The target is a prophage protein.

Target sequence: MYVGKQKNAVEINFMDSARFQSFTYQAEEDMGKEVDGKLTLVAGSIYPANDATAKGIVINDVDLSHGPQPVGVIVEGYIIKERLPETPTPEAIAAMKEIKFRTVTP

Starting binder sequence: SEDEDERRFRQFSRSFNEFLQKNYPEFLKQNPEAAKAGEPEGPYQEFFHQQMQQFLENGPPGAREDFEAFLKNFRKFFED

A model of the two together, with the target as the first chain:
């Protein structure tokens, strides 16, 4: 449910399969890791770090080789913990108060 | 294949990041406080979503197909 101005087609598509909220933050070079020779913040990463400062989960890969870039971060919703590239620490989970982390067993 | 989906997901992200770089420095000059706030429906959020929409409409051939792979990869974090 959205209240406000205009919604674009991309935002609507994100909402079709799950109820979540995202903010846009700046990704900084020190958040990235080398991936195939490029400084990259990978989708599913914990923003800004996997610790008590955590705000949410990155939705897309970000190439930081040329400096800071905008990135979408999920701050509210249901996330399957086992599918993240890095397991959130207890401190990070506690900091992301509006995310419900699920565990899926085979 | 899952390997091909992963490659297309990364391709989409790289192409979109390059598209963003065209306008991001000017956006920051016009909105110096935007990157600090991270608010829904604020100028930074609107900029990001608008750029995504325009990339899909006016970007390189294959952008929409790469976006489908992006959605598939993105949804794996939320769905069974």
């Amino acid at each position: 449910m959205y209240v406000g101005k205009q919604k674009n087609a991309v935002e609507i598509n994100f909402m079709d399969s799950a109820r979540f909220q995202s903010f846009t933050y700046q990704a900084e070079e020190d958040m990235g890791k080398e991936v195939d020779g490029k400084l990259t913040l990978v989708a599913g990463s914990i923003y800004p770090a996997n610790d008590a400062t955590a705000k949410g989960i990155v939705i897309n890969d970000v190439d930081l080789s040329h400096g800071p870039q905008p990135v979408g971060v999920i701050v509210e919703g249901y996330i399957i913990k086992e599918r993240l590239p890095e397991t959130p620490t207890p401190e990070a989970i506690a900091a992301m108060k509006e995310i419900k982390f699920r565990t899926v067993t085979p | 294949s899952e390997d091909e989906d992963e490659r297309r997901f990364r391709q989409f992200s790289r192409s979109f990041n390059e598209f963003l770089q065209k306008n991001y420095p000017e956006f920051l000059k016009q909105n110096p406080e935007a990157a600090k706030a991270g608010e829904p429906e604020g100028p930074y959020q609107e900029f990001f979503h608008q750029q995504m929409q325009q990339f899909l409409e006016n970007g390189p051939p294959g952008a929409r197909e790469d976006f489908e792979a992006f959605l598939k990869n993105f949804r794996k974090f939320f769905e069974d």

Every structure and every effect on binding described here is a computed prediction, and none has been measured.

The first candidate edits the binder with S13->Q + Q45->L + F67->W + E79->Y and is expected to hurt binding. In the starting design, binder Q45 hydrogen-bonds to target S22 and T24, which a leucine side chain cannot do. Binder S13 rests against target D61, and the backbone of binder E79 bonds to target R83. Losing the glutamine is a plausible cause, but the candidate has no reliable placement on the target, so the edits cannot be judged separately. The starting design remains the parent, the best design so far, on which the next edits are made.

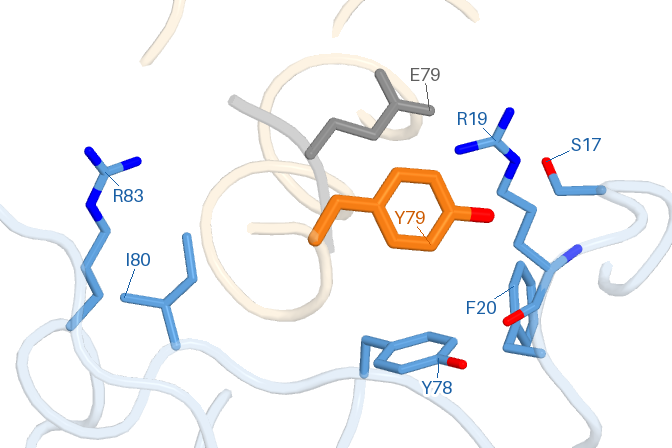
The binder edit E79->Y, with the old side chain in gray, the new one in orange and target residues including R19, F20 and R83 in blue. The close-ups each come from a single predicted structure, whose polar contacts are dashed; the discussion ignores those that don't recur across predictions.

R10->V + E39->A + E41->R + R75->M is expected to hurt as well. In the parent, binder R10 only grazes target D61 and binder E39 only grazes target F23, while the other two positions make no lasting contact. The candidate again lacks a dependable binding mode, which such light contacts do not explain. Every edit removes or reverses a charge, so altered electrostatics may be involved.

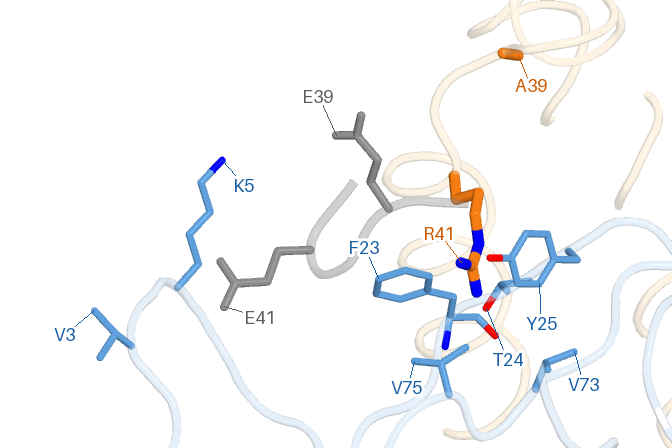
E41->R and E39->A, overlaid on the parent's pose near target K5, F23, T24 and Y25.

With F48->W + H49->F, binding is expected to stay about the same. The binder's tryptophan keeps the contacts with target T24 and P70 but gives up V71 and G72. Binder F49 reaches target N8, E11 and F14, where the histidine had no regular partner, and binder Q53 gains a hydrogen bond to target N8. Gains and losses may cancel, and the parent is unchanged.

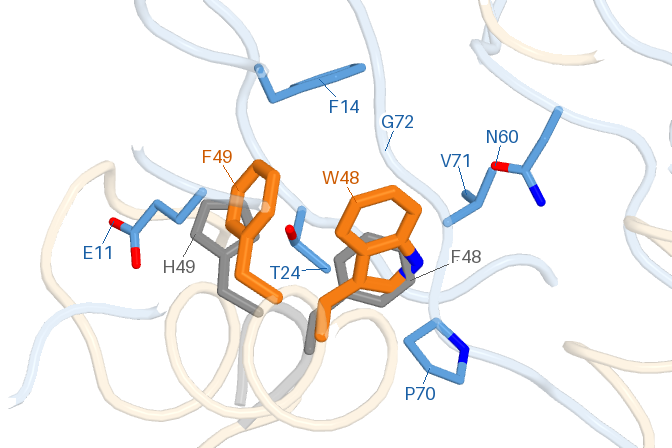
F48->W and H49->F among target E11, F14, T24 and P70.

A37->P + E41->S + Y44->L + F48->W is expected to help greatly. The binder loop before the second helix becomes more involved: P37 lies against target E28, S41 brushes target T24, and the backbone of G38 hydrogen-bonds to target Y47. Binder L44 covers target T24, Y25 and P70 as the tyrosine did, and binder W48 sits on target T24 and P70. Proline may steady the loop, and the smaller leucine may make room for the tryptophan one helical turn away. F48->W brings no net gain in the previous candidate, so its context may matter, but no edit can be credited alone. All four pass into the new parent.

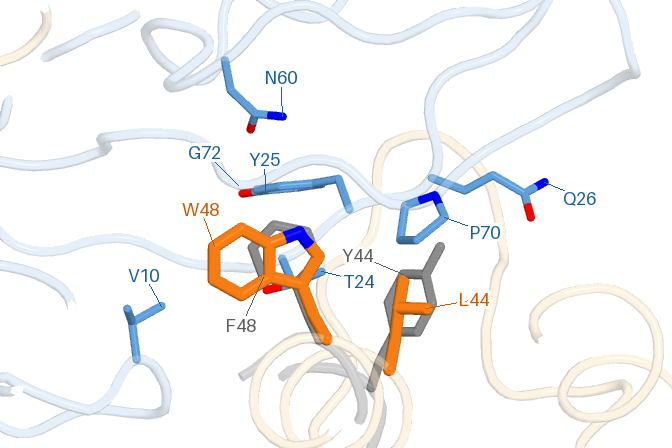
F48->W and Y44->L beside target T24, Y25, Q26 and P70.

The next candidate, R10->L + F47->M, is expected to hurt. In this parent, binder R10 forms a salt bridge with target D61, whereas leucine is uncharged and hardly reaches it. Binder M47 makes fuller contact with target P70 than the phenylalanine does, so the lost charge pairing is the likelier cost. Neither edit is kept.

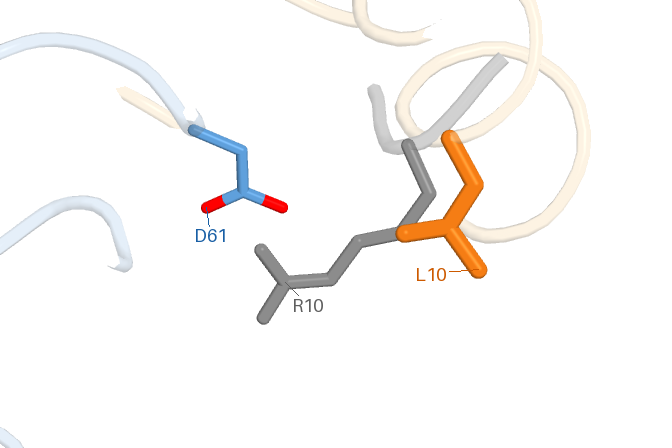
R10->L next to target D61.

R10->K + Y24->I + L28->I + F74->Y is expected to hurt badly. Despite its charge, binder K10 does not maintain the salt bridge to target D61. Binder I24 retains target P70 but loses the tyrosine's hydrogen bond to target Q26 and its packing against P68 and Q69. Binder Y74 bonds to the backbone of target F14 while losing M15 and I74, perhaps because its hydroxyl sits awkwardly in that nonpolar patch. Binder position 28 changes little. The damage may come from several sites, and the parent stands.

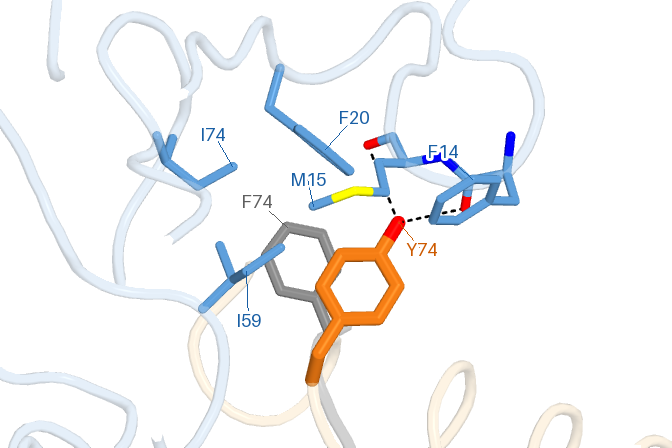
F74->Y among target F14, M15, F20, I59 and I74.

For N17->D + L56->E + F78->T + D80->E, the expectation is that it hurts considerably. Binder F78 nestles among target F20, I74, Y78 and I79, and the small, polar threonine only skims the edge of that surface. Binder D17 moves its hydrogen bond from the backbone of target D61 to that of D63, and brings a negative charge to an already acidic stretch. Either change could explain the result, while the other two positions have little or no contact. The edits are dropped.

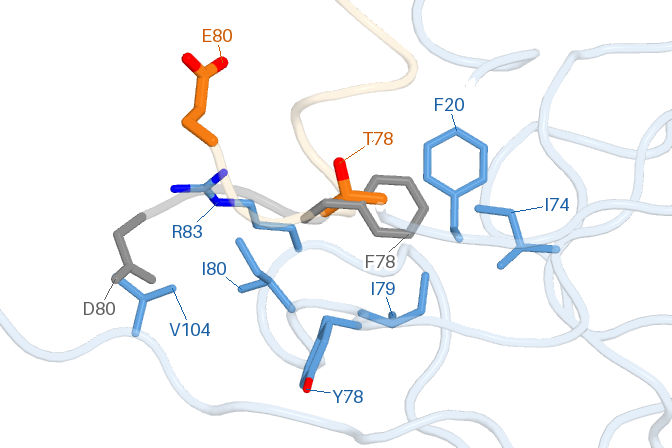
F78->T and D80->E near target F20, I74, Y78, I79 and R83.

L44->F + E79->N is also expected to hurt a great deal. Binder F44 keeps the leucine's partners and adds target Q26, while the neighboring binder Q45 switches from packing against target T24 to hydrogen-bonding with it. Binder position 79 trades its backbone bond to target R83 for a bond to R102. The ring may crowd the site, but the contacts do not clearly account for so large a loss. The parent stays.

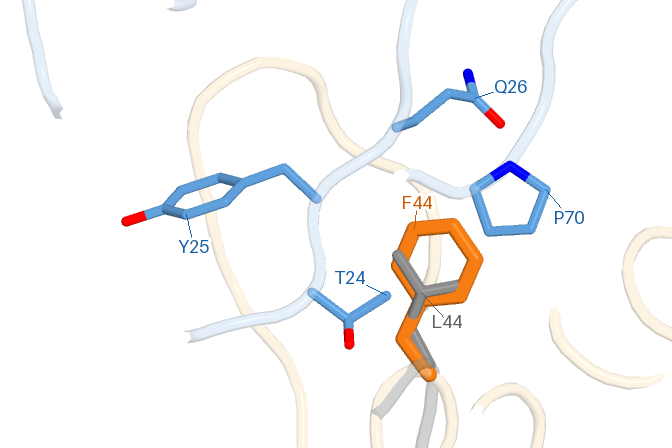
L44->F against target T24, Y25, Q26 and P70.

Little change is expected from P40->A + L71->Q. Alanine at binder position 40 still meets target F23 and Y25, which suggests that the proline ring is not essential there. Binder Q71 has only a glancing contact with target F14, against which the leucine rests. Binder L56 picks up target V10, and binder Q45 loses its bond to the backbone of target T24. With no net advantage, the pair is not carried forward.

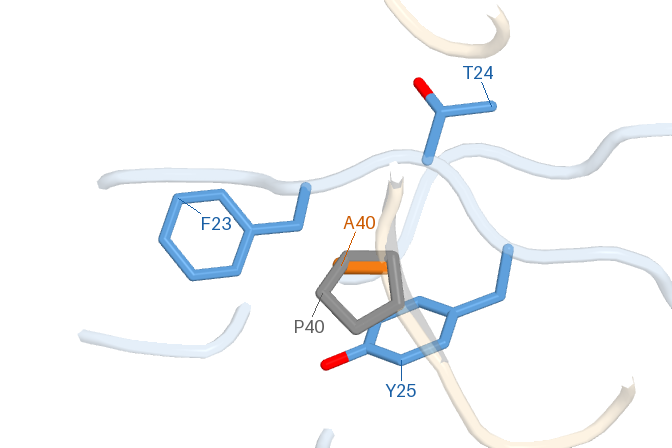
P40->A beside target F23, T24 and Y25.

Q53->R + F74->L is expected to help. Binder L74 stays on target F20 and I59, exchanging M15 and I74 for F14, so this patch appears to accept a branched aliphatic side chain in place of a ring. Binder R53 comes just within reach of target E11, where its positive charge may add some attraction. The two contributions cannot be separated, and both edits join the parent.

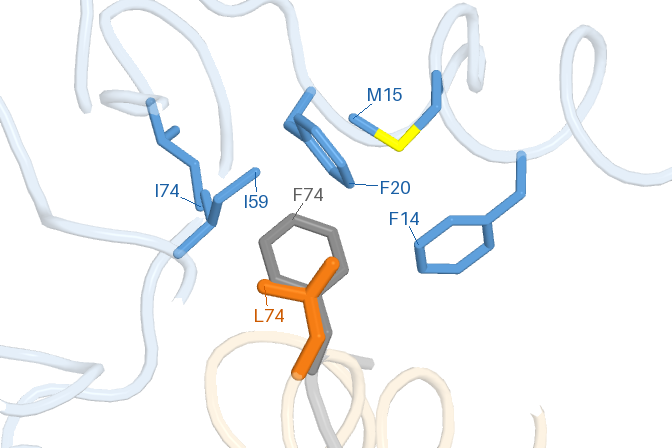
F74->L among target F14, M15, F20, I59 and I74.

The candidate R64->K + L74->T + F77->L + E79->R is expected to hurt severely. Binder T74 keeps only a faint contact with target I59. Binder L77 preserves the backbone hydrogen bond to target I80 but loses the ring's packing against target A43, G44, R83 and L84. At binder position 79, a salt bridge with target R19 gives way to two positive charges side by side. Binder position 64 stays clear of the target, so lost packing and repulsion are the probable causes. None of these edits is retained.

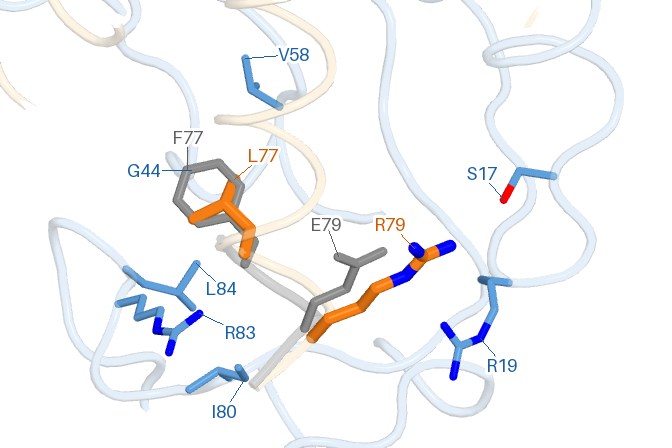
F77->L and E79->R near target R19, G44, I80, R83 and L84.

Together, S13->H + H49->F are expected to help. Where the serine simply leans on target D61, binder H13 hydrogen-bonds to both its side chain and its backbone. Binder R10 loses its salt bridge in the process, which suggests that the aspartate needs a good polar partner more than it needs that particular arginine. Binder F49 adds a nonpolar contact with target M15. H49->F also appears in an earlier neutral candidate on a different parent, so its share is uncertain. This candidate becomes the parent.

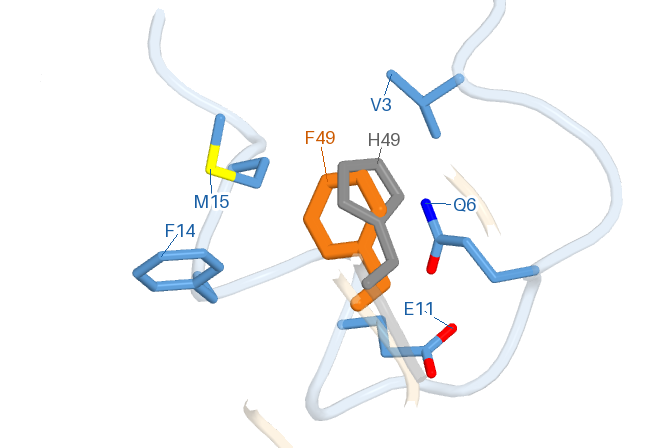
H49->F with target E11, F14 and M15.

L20->N + Y24->M + R53->K + F70->Y is expected to hurt greatly. In the parent, binder L20 and Y24 both cover target P70, the tyrosine also bonds to target Q26, and binder F70 lies on target I59 and N60. The edits put polar groups at two packing positions and remove the tyrosine's ring and hydroxyl. That could undo the fit, although the modelled complex is too uncertain to show new contacts. The parent is kept.

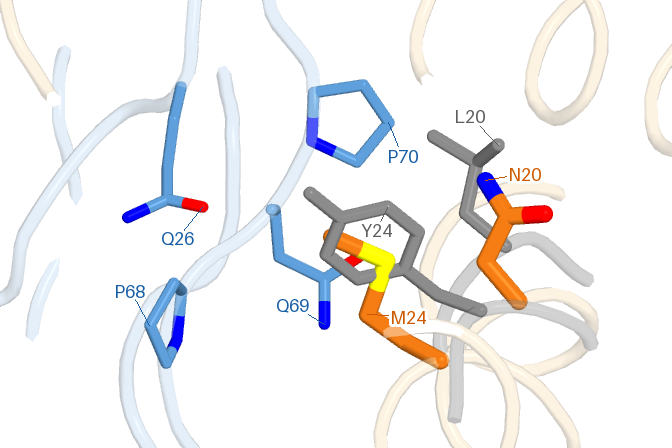
Y24->M and L20->N near target Q26, P68, Q69 and P70.

With E39->R + F67->L, the edits are expected to hurt substantially. Binder position 39 skims target T24 and Y25 with either charge, but binder L67 loses the phenylalanine's contact with target F14. Elsewhere, binder Q45 loses its hydrogen bond and W48 its packing at target T24, and binder E79 loses its salt bridge to target R19. Such scattered losses suggest a shift in how the binder sits, which either edit might cause. Both are set aside.

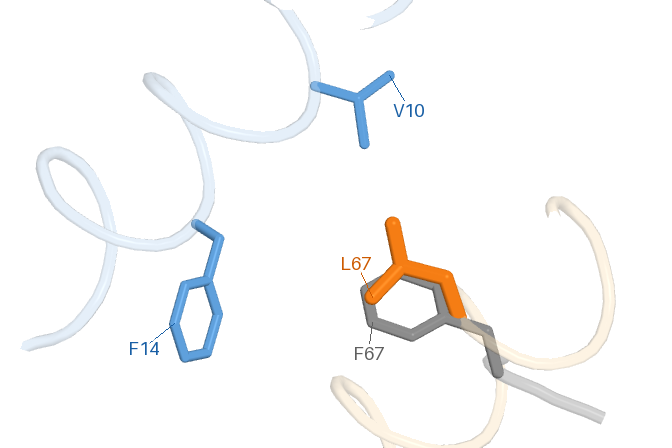
F67->L beside target V10 and F14.

P37->D + Q45->L + W48->I + F77->L is expected to hurt markedly. It removes the binder amide that bonds to the backbone of target T24, the tryptophan spanning target F14, T24 and P70, and the ring on target A43, G44, R83 and L84. It also puts an acid near target E28. No trustworthy pose emerges, plausibly because several anchors go at once, and the parent carries on.

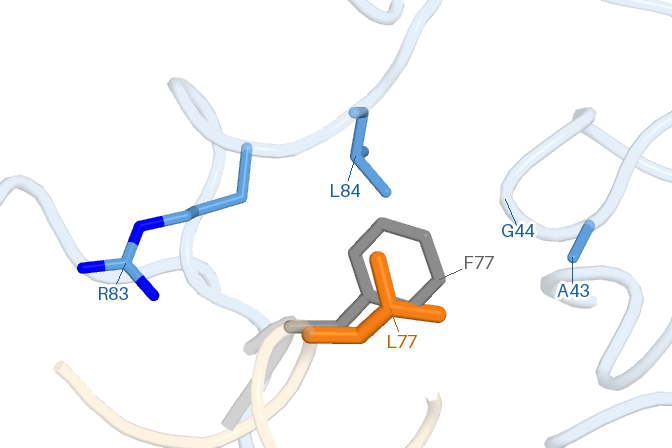
F77->L with target A43, G44, R83 and L84.

The pair P40->D + L44->P is expected to hurt by a wide margin. In the parent, binder P40 lies on target F23 and Y25, and binder L44 on target T24, Y25, Q26 and P70. Aspartate is a poor match for those aromatic rings, and proline may distort the binder's second helix. These are inferences from the parent, since the candidate cannot be placed with confidence. It is not adopted.

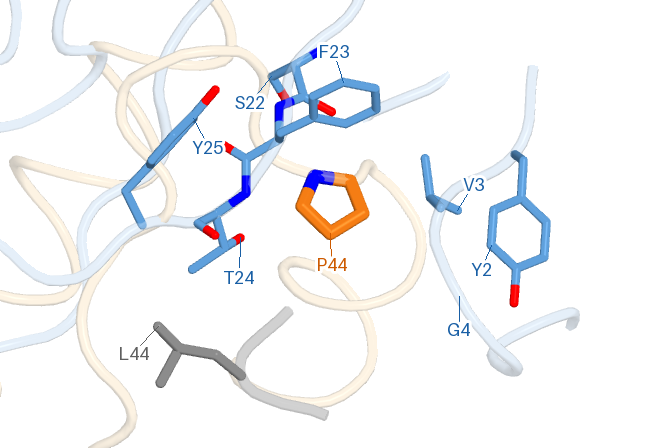
L44->P, overlaid on the parent's pose near target S22, F23, T24 and Y25.

Q45->M + F78->H is expected to hurt heavily. Binder M45 contacts target M15 and gives up the glutamine's hold on target T24. Binder H78 keeps target R19 and F20 but loses I74, I79 and the backbone bond to R102. Like threonine at this position, histidine may be too polar and too small to cover the isoleucines. The binder's H13, L20 and W48 lose contacts too, and the parent is retained.

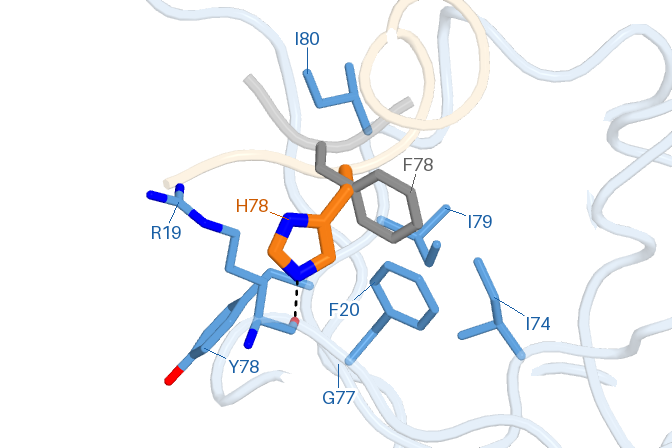
F78->H among target R19, F20, I74 and I79.

The best design overall carries S13->H + A37->P + E41->S + Y44->L + F48->W + H49->F + Q53->R + F74->L. It is predicted to bind far better than the starting design, and its interface is modelled with confidence.

Final binder sequence: SEDEDERRFRQFHRSFNEFLQKNYPEFLKQNPEAAKPGEPSGPLQEFWFQQMRQFLENGPPGAREDFEAFLKNLRKFFED

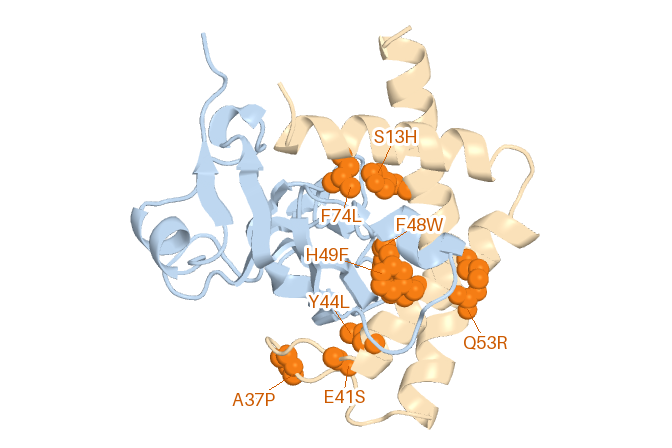
The whole final complex, with the target in pale blue, the binder in pale orange and the side chains that differ from the start as orange spheres.

The predictions favor a binder that covers two largely nonpolar areas of this target and pairs with the polar groups around them. Because every candidate combines edits, the preferences at single positions are inferences. Around target T24, Y25 and P70, the favored binder residues are L20, Y24, a compact L44 and a large W48, with the amide of Q45 bonding to the target backbone and a loop carrying P37 and S41 alongside. Across target F14, M15, F20, I59 and I74, they are phenylalanines at binder positions 49, 67, 70 and 78 and a fully nonpolar side chain such as leucine at 74. Binder F77 extends that cover to target A43 and L84.

At the edges, the predictions favor hydrogen-bonding side chains at binder positions 13, 17 and 21, facing target D61 and D63, and an acid at binder position 79, facing target R19. They disfavor smaller or more polar replacements for binder Y24, F67, F77 and F78, a hydroxyl at 74, phenylalanine or proline at 44, and a nonpolar residue at 45. They also weigh against leaving target D61 without a polar side-chain partner, or setting a like charge beside target R19 or D63.